Mutating a minibinder against archaeal ribosomal protein eL30

The target is eL30, a protein of the large ribosomal subunit in Archaea. The site considered here is a helix and the adjoining loop toward the end of its chain.

Target sequence: MVPKKRSQSAMSSIDTSRKKIKEFDIDTNIKVAYKTGKIIYGKKQVLKELRQNPFKMLIIANNCPKELENQLNYYNSLMKNKLFIYKYKGSSWDLGLACAKPYMISVIGVIDSGDSDLLSLRAN

Starting sequence of the 66-residue minibinder: SIEEVEDLSRKILLIIEMFPKFLAEEIKNNPGITKEEIDERFRKTENSLRYMFYVLRQLVYEVLNQ

Modelled complex:
């Protein structure tokens, strides 16, 4: 009985799913999102729009000022934590570059993910 | 650290290199762009560079004070 019950197919499926998650290229997906969807850039614009909350998710830089992060969490608590806030591994310099902007960006708001897979981050 | 100084310096150079291309694309993609909108792009980049030089100077001070 050489073939075992280890279900290589099941392990392959699991590995494929985890490989997709581990290989998720957020910078490419941010690029696709601003080209095919709609992104709001920067502290002022995001905070302004949060009153109406058009966002599917937010992305904040790793060095996002604590005061800004606290403000975003406060707004989220008023919305019963329905707003997903993702912490980007790079700094505000790296987030700016990912958005093809020659300036620092501490937060972006995703109104429409377009053809990107950004919203898959909400699924765990 | 010296590595942090070098890393930030490289990012500054990248931003300076990016800006002309970014500006050209903004004009191309927005034919009706106003002077105020152009000034805003300059201001954002200038403010970021000003802050990056402030941080760079602090990093250099840390190296010198060890």
């Amino acid at each position: 009985m050489v073939p075992k019950k280890r279900s290589q197919s099941a392990m392959s499926s699991i590995d494929t799913s985890r490989k997709k998650i581990k290989e998720f290229d957020i910078d490419t997906n941010i690029k696709v999102a601003y080209k095919t969807g709609k992104i709001i850039y920067g502290k002022k614009q995001v905070l302004k729009e949060l009153r109406q909350n058009p966002f599917k998710m937010l992305i904040i830089a790793n060095n996002c000022p604590k005061e800004l992060e606290n403000q975003l969490n406060y707004y989220n608590s008023l919305m019963k934590n329905k707003l997903f806030i993702y912490k980007y591994k790079g700094s505000s310099w790296d987030l700016g570059l990912a958005c093809a902007k020659p300036y620092m960006i501490s937060v972006i708001g995703v109104i429409d993910s377009g053809d990107s897979d950004l919203l898959s981050l909400r699924a765990n | 650290s010296i590595e942090e100084v070098e890393d930030l310096s490289r990012k500054i150079l990248l931003i300076i290199e990016m800006f002309p291309k970014f500006l050209a694309e903004e004009i191309k993609n927005n034919p009706g762009i106003t002077k105020e909108e152009i000034d805003e792009r300059f201001r954002k980049t200038e403010n970021s560079l000003r802050y990056m030089f402030y941080v760079l100077r602090q990093l250099v001070y840390e190296v010198l004070n060890q």

On the target, Trp93, Asp94 and Leu97 lie along the helix, while Ala100, Lys101, Pro102, Tyr103 and Met104 belong to the loop. The binder meets this largely nonpolar surface with two helices. The first carries the positions from 8 to 22 discussed below, and the second those from 44 to 55.

Every structure and every effect on binding described here comes from calculation, not from experiment. Each step mutates the parent sequence, meaning the best design so far, and is compared with it.

Step 1 is E17K, a charge reversal on the binder's first helix, where Glu17 has no steady contact with the target. Predicted binding is essentially unchanged, and the parent sequence is kept. Lys17 finds no partner either, which probably explains why its charge matters so little. Elsewhere, the binder's Leu14 loses contact with Leu97 and its Phe22 with Lys101, at no evident cost.

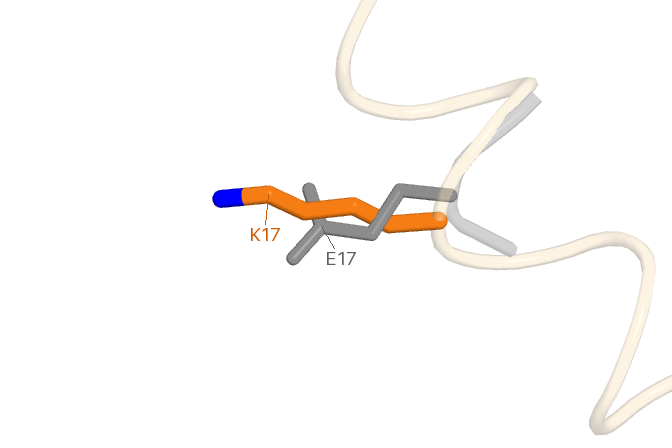
Close-up of E17K, with the old side chain in gray and the new one in orange; target residues, blue in the close-ups, are too distant to appear here. Dashes in these pictures mark polar contacts in a single prediction; only those that persist from model to model count as bonds in the text.

Step 2 combines L14T and K44M. Leu14, on the first helix, rests against the target's Leu97, and Lys44, on the second, lies against Tyr103. The double mutant is a better predicted binder and becomes the parent sequence. Thr14 only grazes Leu97, while Met44 keeps the contact with Tyr103. Methionine offers a long, flexible chain without lysine's charge, which may suit an aromatic neighbor, but the gain cannot be assigned to either mutation alone. In this model, the binder's Lys11 and Ile15 both touch Trp93.

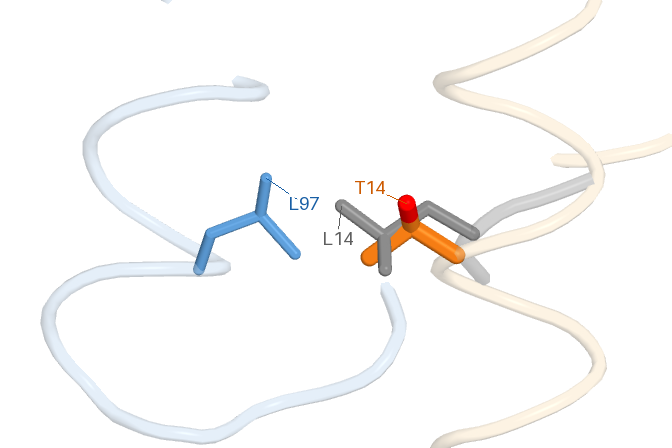
Close-up of L14T with the target's Leu97.

Step 3, L8R, replaces a first-helix leucine that makes no lasting contact with the target. The calculation disfavors it. Arg8 makes no lasting contact either, so the interface contacts do not explain the loss.

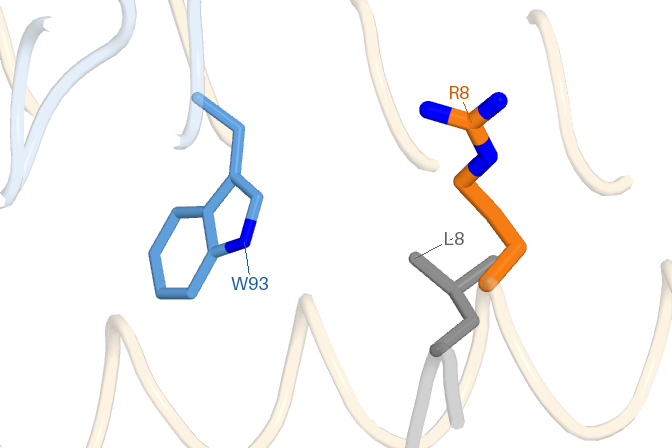
Close-up of L8R with the target's Trp93.

In step 4, I15W changes a first-helix residue that touches both Trp93 on the target's helix and Pro102 on its loop. The variant scores below the parent sequence. Trp15 keeps those contacts, reaches Tyr103 and forms a hydrogen bond to the backbone of Pro102, while the binder's Lys11 gains a salt bridge with Asp94. Added contacts evidently do not guarantee a better prediction. One possibility is that the fused rings of tryptophan are too bulky to sit comfortably in this space.

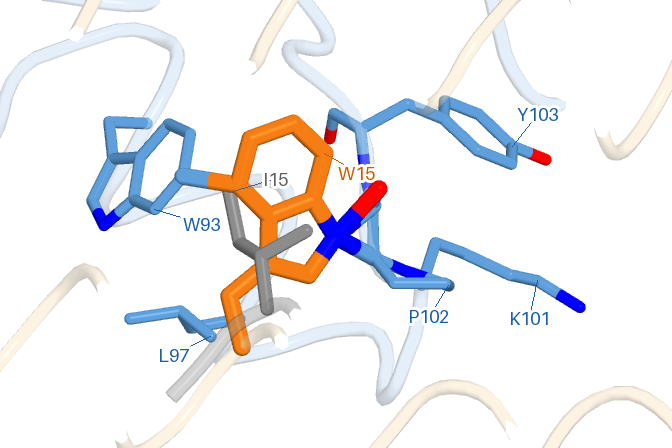
Close-up of I15W with the target's Trp93, Leu97, Lys101, Pro102 and Tyr103.

Step 5 is K11L, one turn earlier on the same helix, where the lysine lies against Trp93. Predicted binding is weaker. Leu11 still touches Trp93, but on the second helix Thr45 loses its hydrogen bond to the backbone of Pro102. Leucine's forked end may be harder to accommodate than lysine's slender chain, nudging the binder enough to disturb that bond.

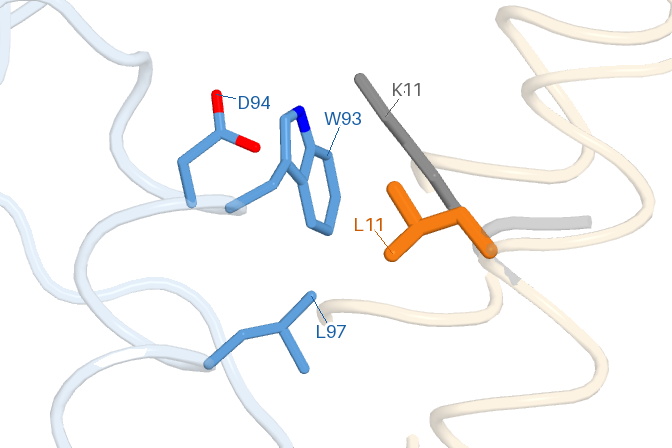
Close-up of K11L with the target's Trp93, Asp94 and Leu97.

Step 6, K11F, puts an aromatic ring in place of the same lysine beside Trp93. This variant is predicted to bind far worse, and the calculation cannot place it on the target with confidence. There are thus no new contacts to interpret. Taken with the leucine result, it suggests that position 11 has little room for a broad side chain, however hydrophobic.

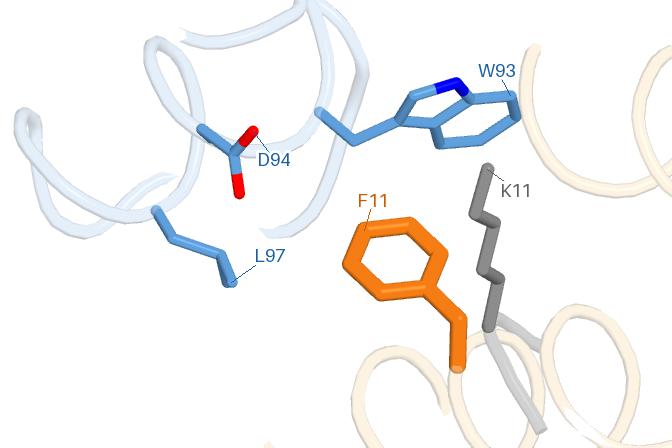
Close-up of K11F with the target's Trp93, Asp94 and Leu97.

Step 7 makes the mutation M44I in the second-helix residue that leans on Tyr103. It is strongly disfavored by the calculation, and no reliable binding arrangement emerges. Both residues are nonpolar, so shape is the likelier cause. Isoleucine is shorter and branches next to the backbone, and may be unable to reach the tyrosine as the flexible chains of methionine and lysine do.

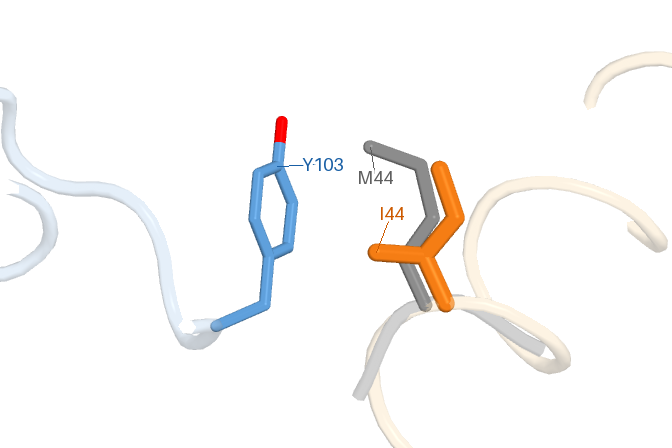
Close-up of M44I with the target's Tyr103.

Step 8 pairs M44Q with Y51I, both on the second helix. In the parent sequence, Met44 contacts Tyr103 and Tyr51 contacts Met104. The result is a poorer predicted binder. Gln44 still meets Tyr103, and Ile51 touches Trp93 as well as Met104, but the binder's Ile15 loses Trp93. The cost could come from a polar amide at position 44, the missing ring at position 51, or both.

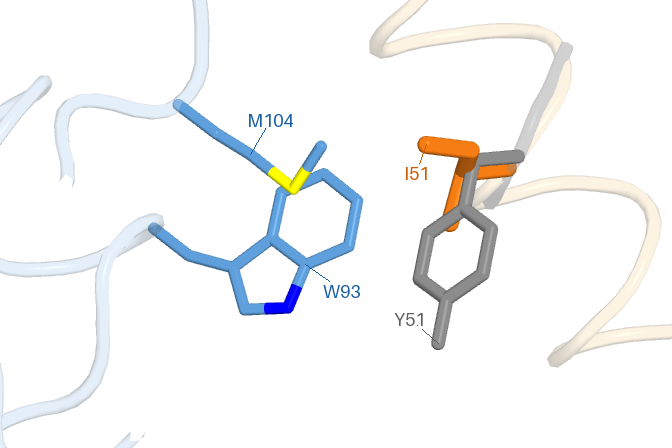
Close-up of Y51I with the target's Trp93 and Met104.

Step 9 is T45Y. Thr45, on the second helix, forms a hydrogen bond to the backbone of the target's Pro102. The mutant scores below the parent sequence. Tyr45 lacks that bond and merely brushes Pro102 and Tyr103. Although tyrosine also has a hydroxyl group, it sits at the far end of a ring and probably cannot stand in for one held close to the binder's helix.

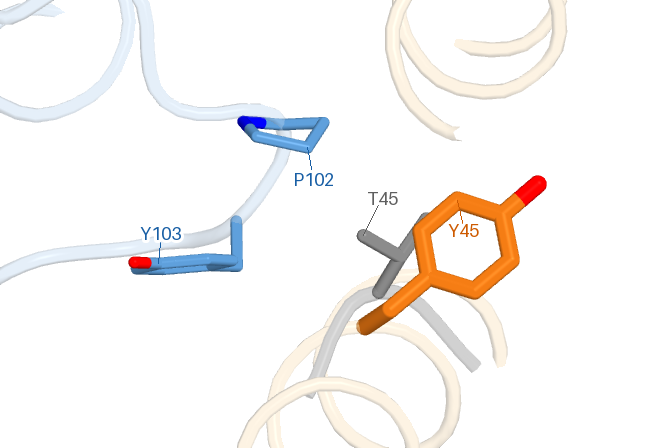
Close-up of T45Y with the target's Pro102 and Tyr103.

Step 10, S48F, moves one turn along that helix. Ser48 sits against Tyr103 and Met104 and forms a hydrogen bond to the Met104 backbone. Predicted binding is weaker with the mutation. Phe48 touches Trp93, Pro102, Tyr103 and Met104, but the hydrogen bond is gone, the binder shifts on the target, and its Ile15 parts from Trp93. The ring seems to act as a wedge where serine allows a close approach.

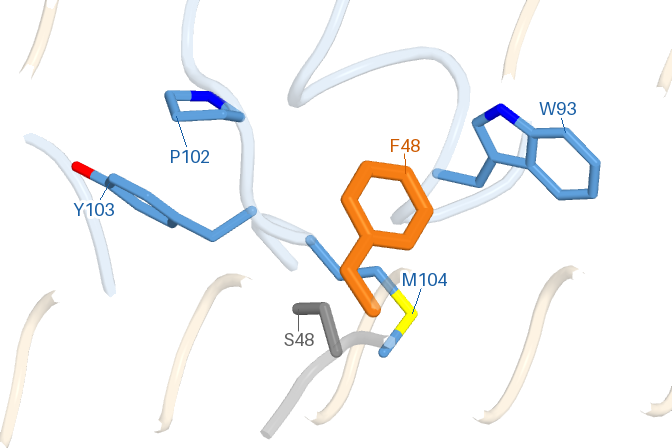
Close-up of S48F with the target's Trp93, Pro102, Tyr103 and Met104.

Step 11 joins F22L to S48Y. Phe22, on the first helix, covers the loop residues Lys101, Pro102 and Tyr103, and Ser48 has the contacts with Tyr103 and Met104 just described. The pair scores far below the parent sequence, and the binder is modelled on a different part of the target. There Leu22 meets the target's Ser77 and Leu78, while Tyr48 forms a hydrogen bond to the backbone of the target's Leu50 and lies against its Arg51, Tyr75 and Leu78. The move probably reflects a spoiled fit at the original site. Crowding at position 48 would agree with step 10, though the loss of the Phe22 ring may contribute.

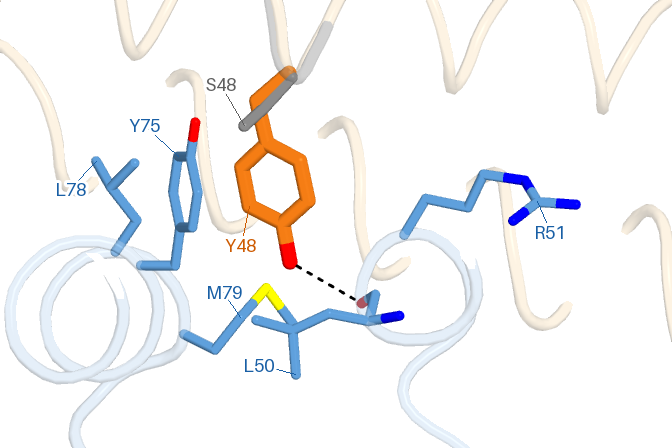
Close-up of S48Y, with the earlier binder superposed on the variant, showing the target's Leu50, Arg51, Tyr75, Leu78 and Met79.

Step 12 introduces I12Y and F19Y on the first helix. Ile12 has no steady target contact, whereas Phe19 rests on Pro102. This variant is predicted to bind worse. Tyr12 stays clear of the target and Tyr19 remains on Pro102. Among the binder's other residues, Lys11 trades its Trp93 contact for a salt bridge with Asp94, Glu26 forms a salt bridge with Lys101, and Ser48 reaches Trp93. These contacts give no clear reason for the decline, and either mutation could be responsible.

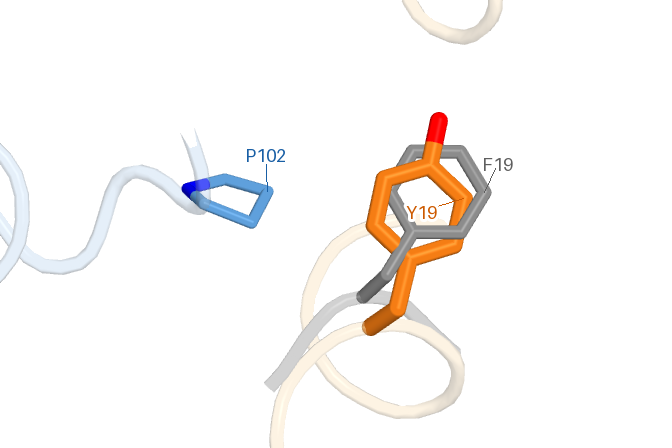
Close-up of F19Y, with the earlier binder superposed on the variant, showing the target's Pro102.

Step 13, I15F, returns to the isoleucine between the target's Trp93 and Pro102. Predicted binding is far stronger, and this variant becomes the parent sequence. Phe15 contacts Trp93, Leu97, Pro102 and Tyr103, bridging the target's helix and loop. The binder's Tyr51 and Val55 also settle against Trp93, and its Lys11 forms a salt bridge with Asp94. A single flat ring appears to fill a nonpolar hollow that isoleucine leaves partly empty and tryptophan overfills.

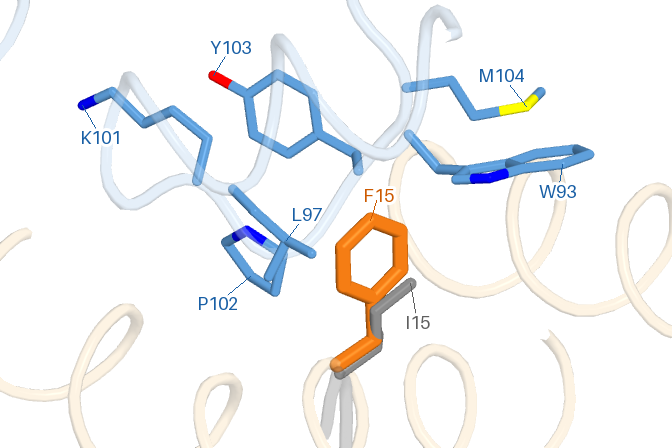
Close-up of I15F with the target's Trp93, Leu97, Lys101, Pro102, Tyr103 and Met104.

Step 14 is K11V, which removes the lysine now paired with Asp94. The calculation favors it, and it is carried forward into the parent sequence. Val11 nestles against Trp93 and Leu97. A salt bridge near solvent often contributes little because both charges are already well hydrated, so compact nonpolar packing may be worth more here. Valine's small size could explain why it fares differently from leucine and phenylalanine, although those were tried before Phe15 was present.

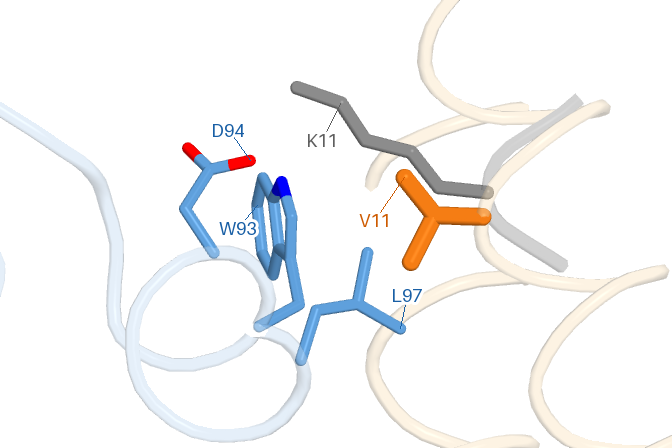
Close-up of K11V with the target's Trp93, Asp94 and Leu97.

Step 15 combines F15L and F19L. Phe15 spans Trp93, Leu97, Pro102 and Tyr103, and Phe19 adjoins Pro102. The double mutant is a much poorer predicted binder, with no dependable model of the complex. Leucine preserves hydrophobicity but lacks the flat face that an aromatic ring can lay against proline. Step 13 makes the loss of Phe15 a plausible cause, but the two mutations are not separated here.

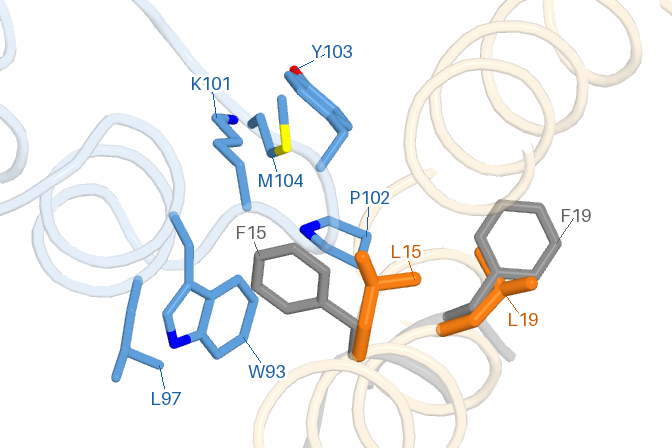
Close-up of F15L and F19L with the target's Trp93, Leu97, Lys101, Pro102, Tyr103 and Met104.

Step 16, S48K, replaces the serine that touches Tyr103 and Met104 and bonds to the latter's backbone. The variant is predicted to bind far worse, and its position on the target is uncertain. A long, charged side chain probably cannot fit where the serine hydroxyl sits. Every larger residue tried at this position accompanies a poorer prediction.

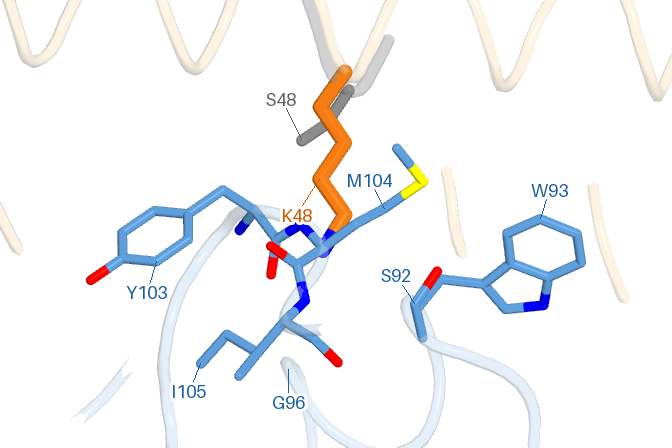
Close-up of S48K, with the variant superposed on the earlier complex, showing the target's Ser92, Trp93, Gly96, Tyr103, Met104 and Ile105.

The best design overall is that of step 14, which carries K11V, L14T, I15F and K44M. It scores far above the starting design, and its interface is modelled with confidence.

Final sequence: SIEEVEDLSRVILTFIEMFPKFLAEEIKNNPGITKEEIDERFRMTENSLRYMFYVLRQLVYEVLNQ

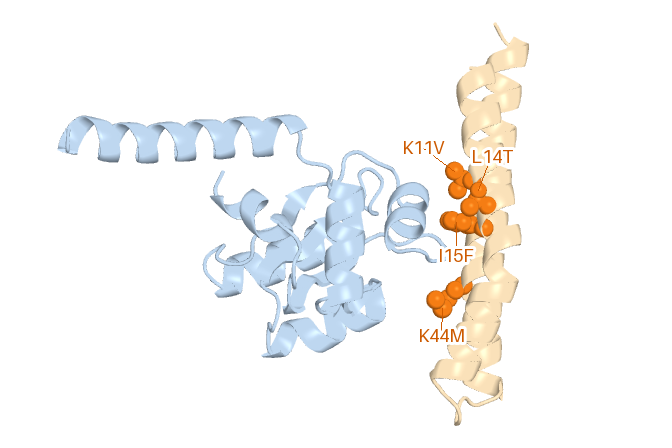
The whole final complex, with the target in pale blue, the binder in pale orange and the side chains that differ from the start as orange spheres.

Against this target, the predictions favor a closely fitted nonpolar surface extending from Trp93 and Leu97 to the loop around Pro102. On the binder's first helix, phenylalanine at position 15 is central, with a compact valine at position 11 beside it. Thr14 suffices next to Leu97, and Met18, Phe19 and Phe22 cover the loop, though their individual contributions are not isolated. On the second helix, the predictions favor a long, flexible residue such as methionine at position 44, against Tyr103, and small hydroxyl-bearing residues at positions 45 and 48, which bond to the backbones of Pro102 and Met104. Tyr51, Met52 and Val55 join Leu8 of the first helix around Trp93, with Tyr51 also touching Met104.

The predictions disfavor arginine at position 8, broad side chains at 11, tryptophan at 15, isoleucine at 44, bulk at 45 or 48, and the joint loss of the rings at 15 and 19. Extra contacts and salt bridges are an unreliable guide here. What the calculation appears to reward is a side chain sized to its space that leaves the hydrogen bonds to the target's loop backbone intact.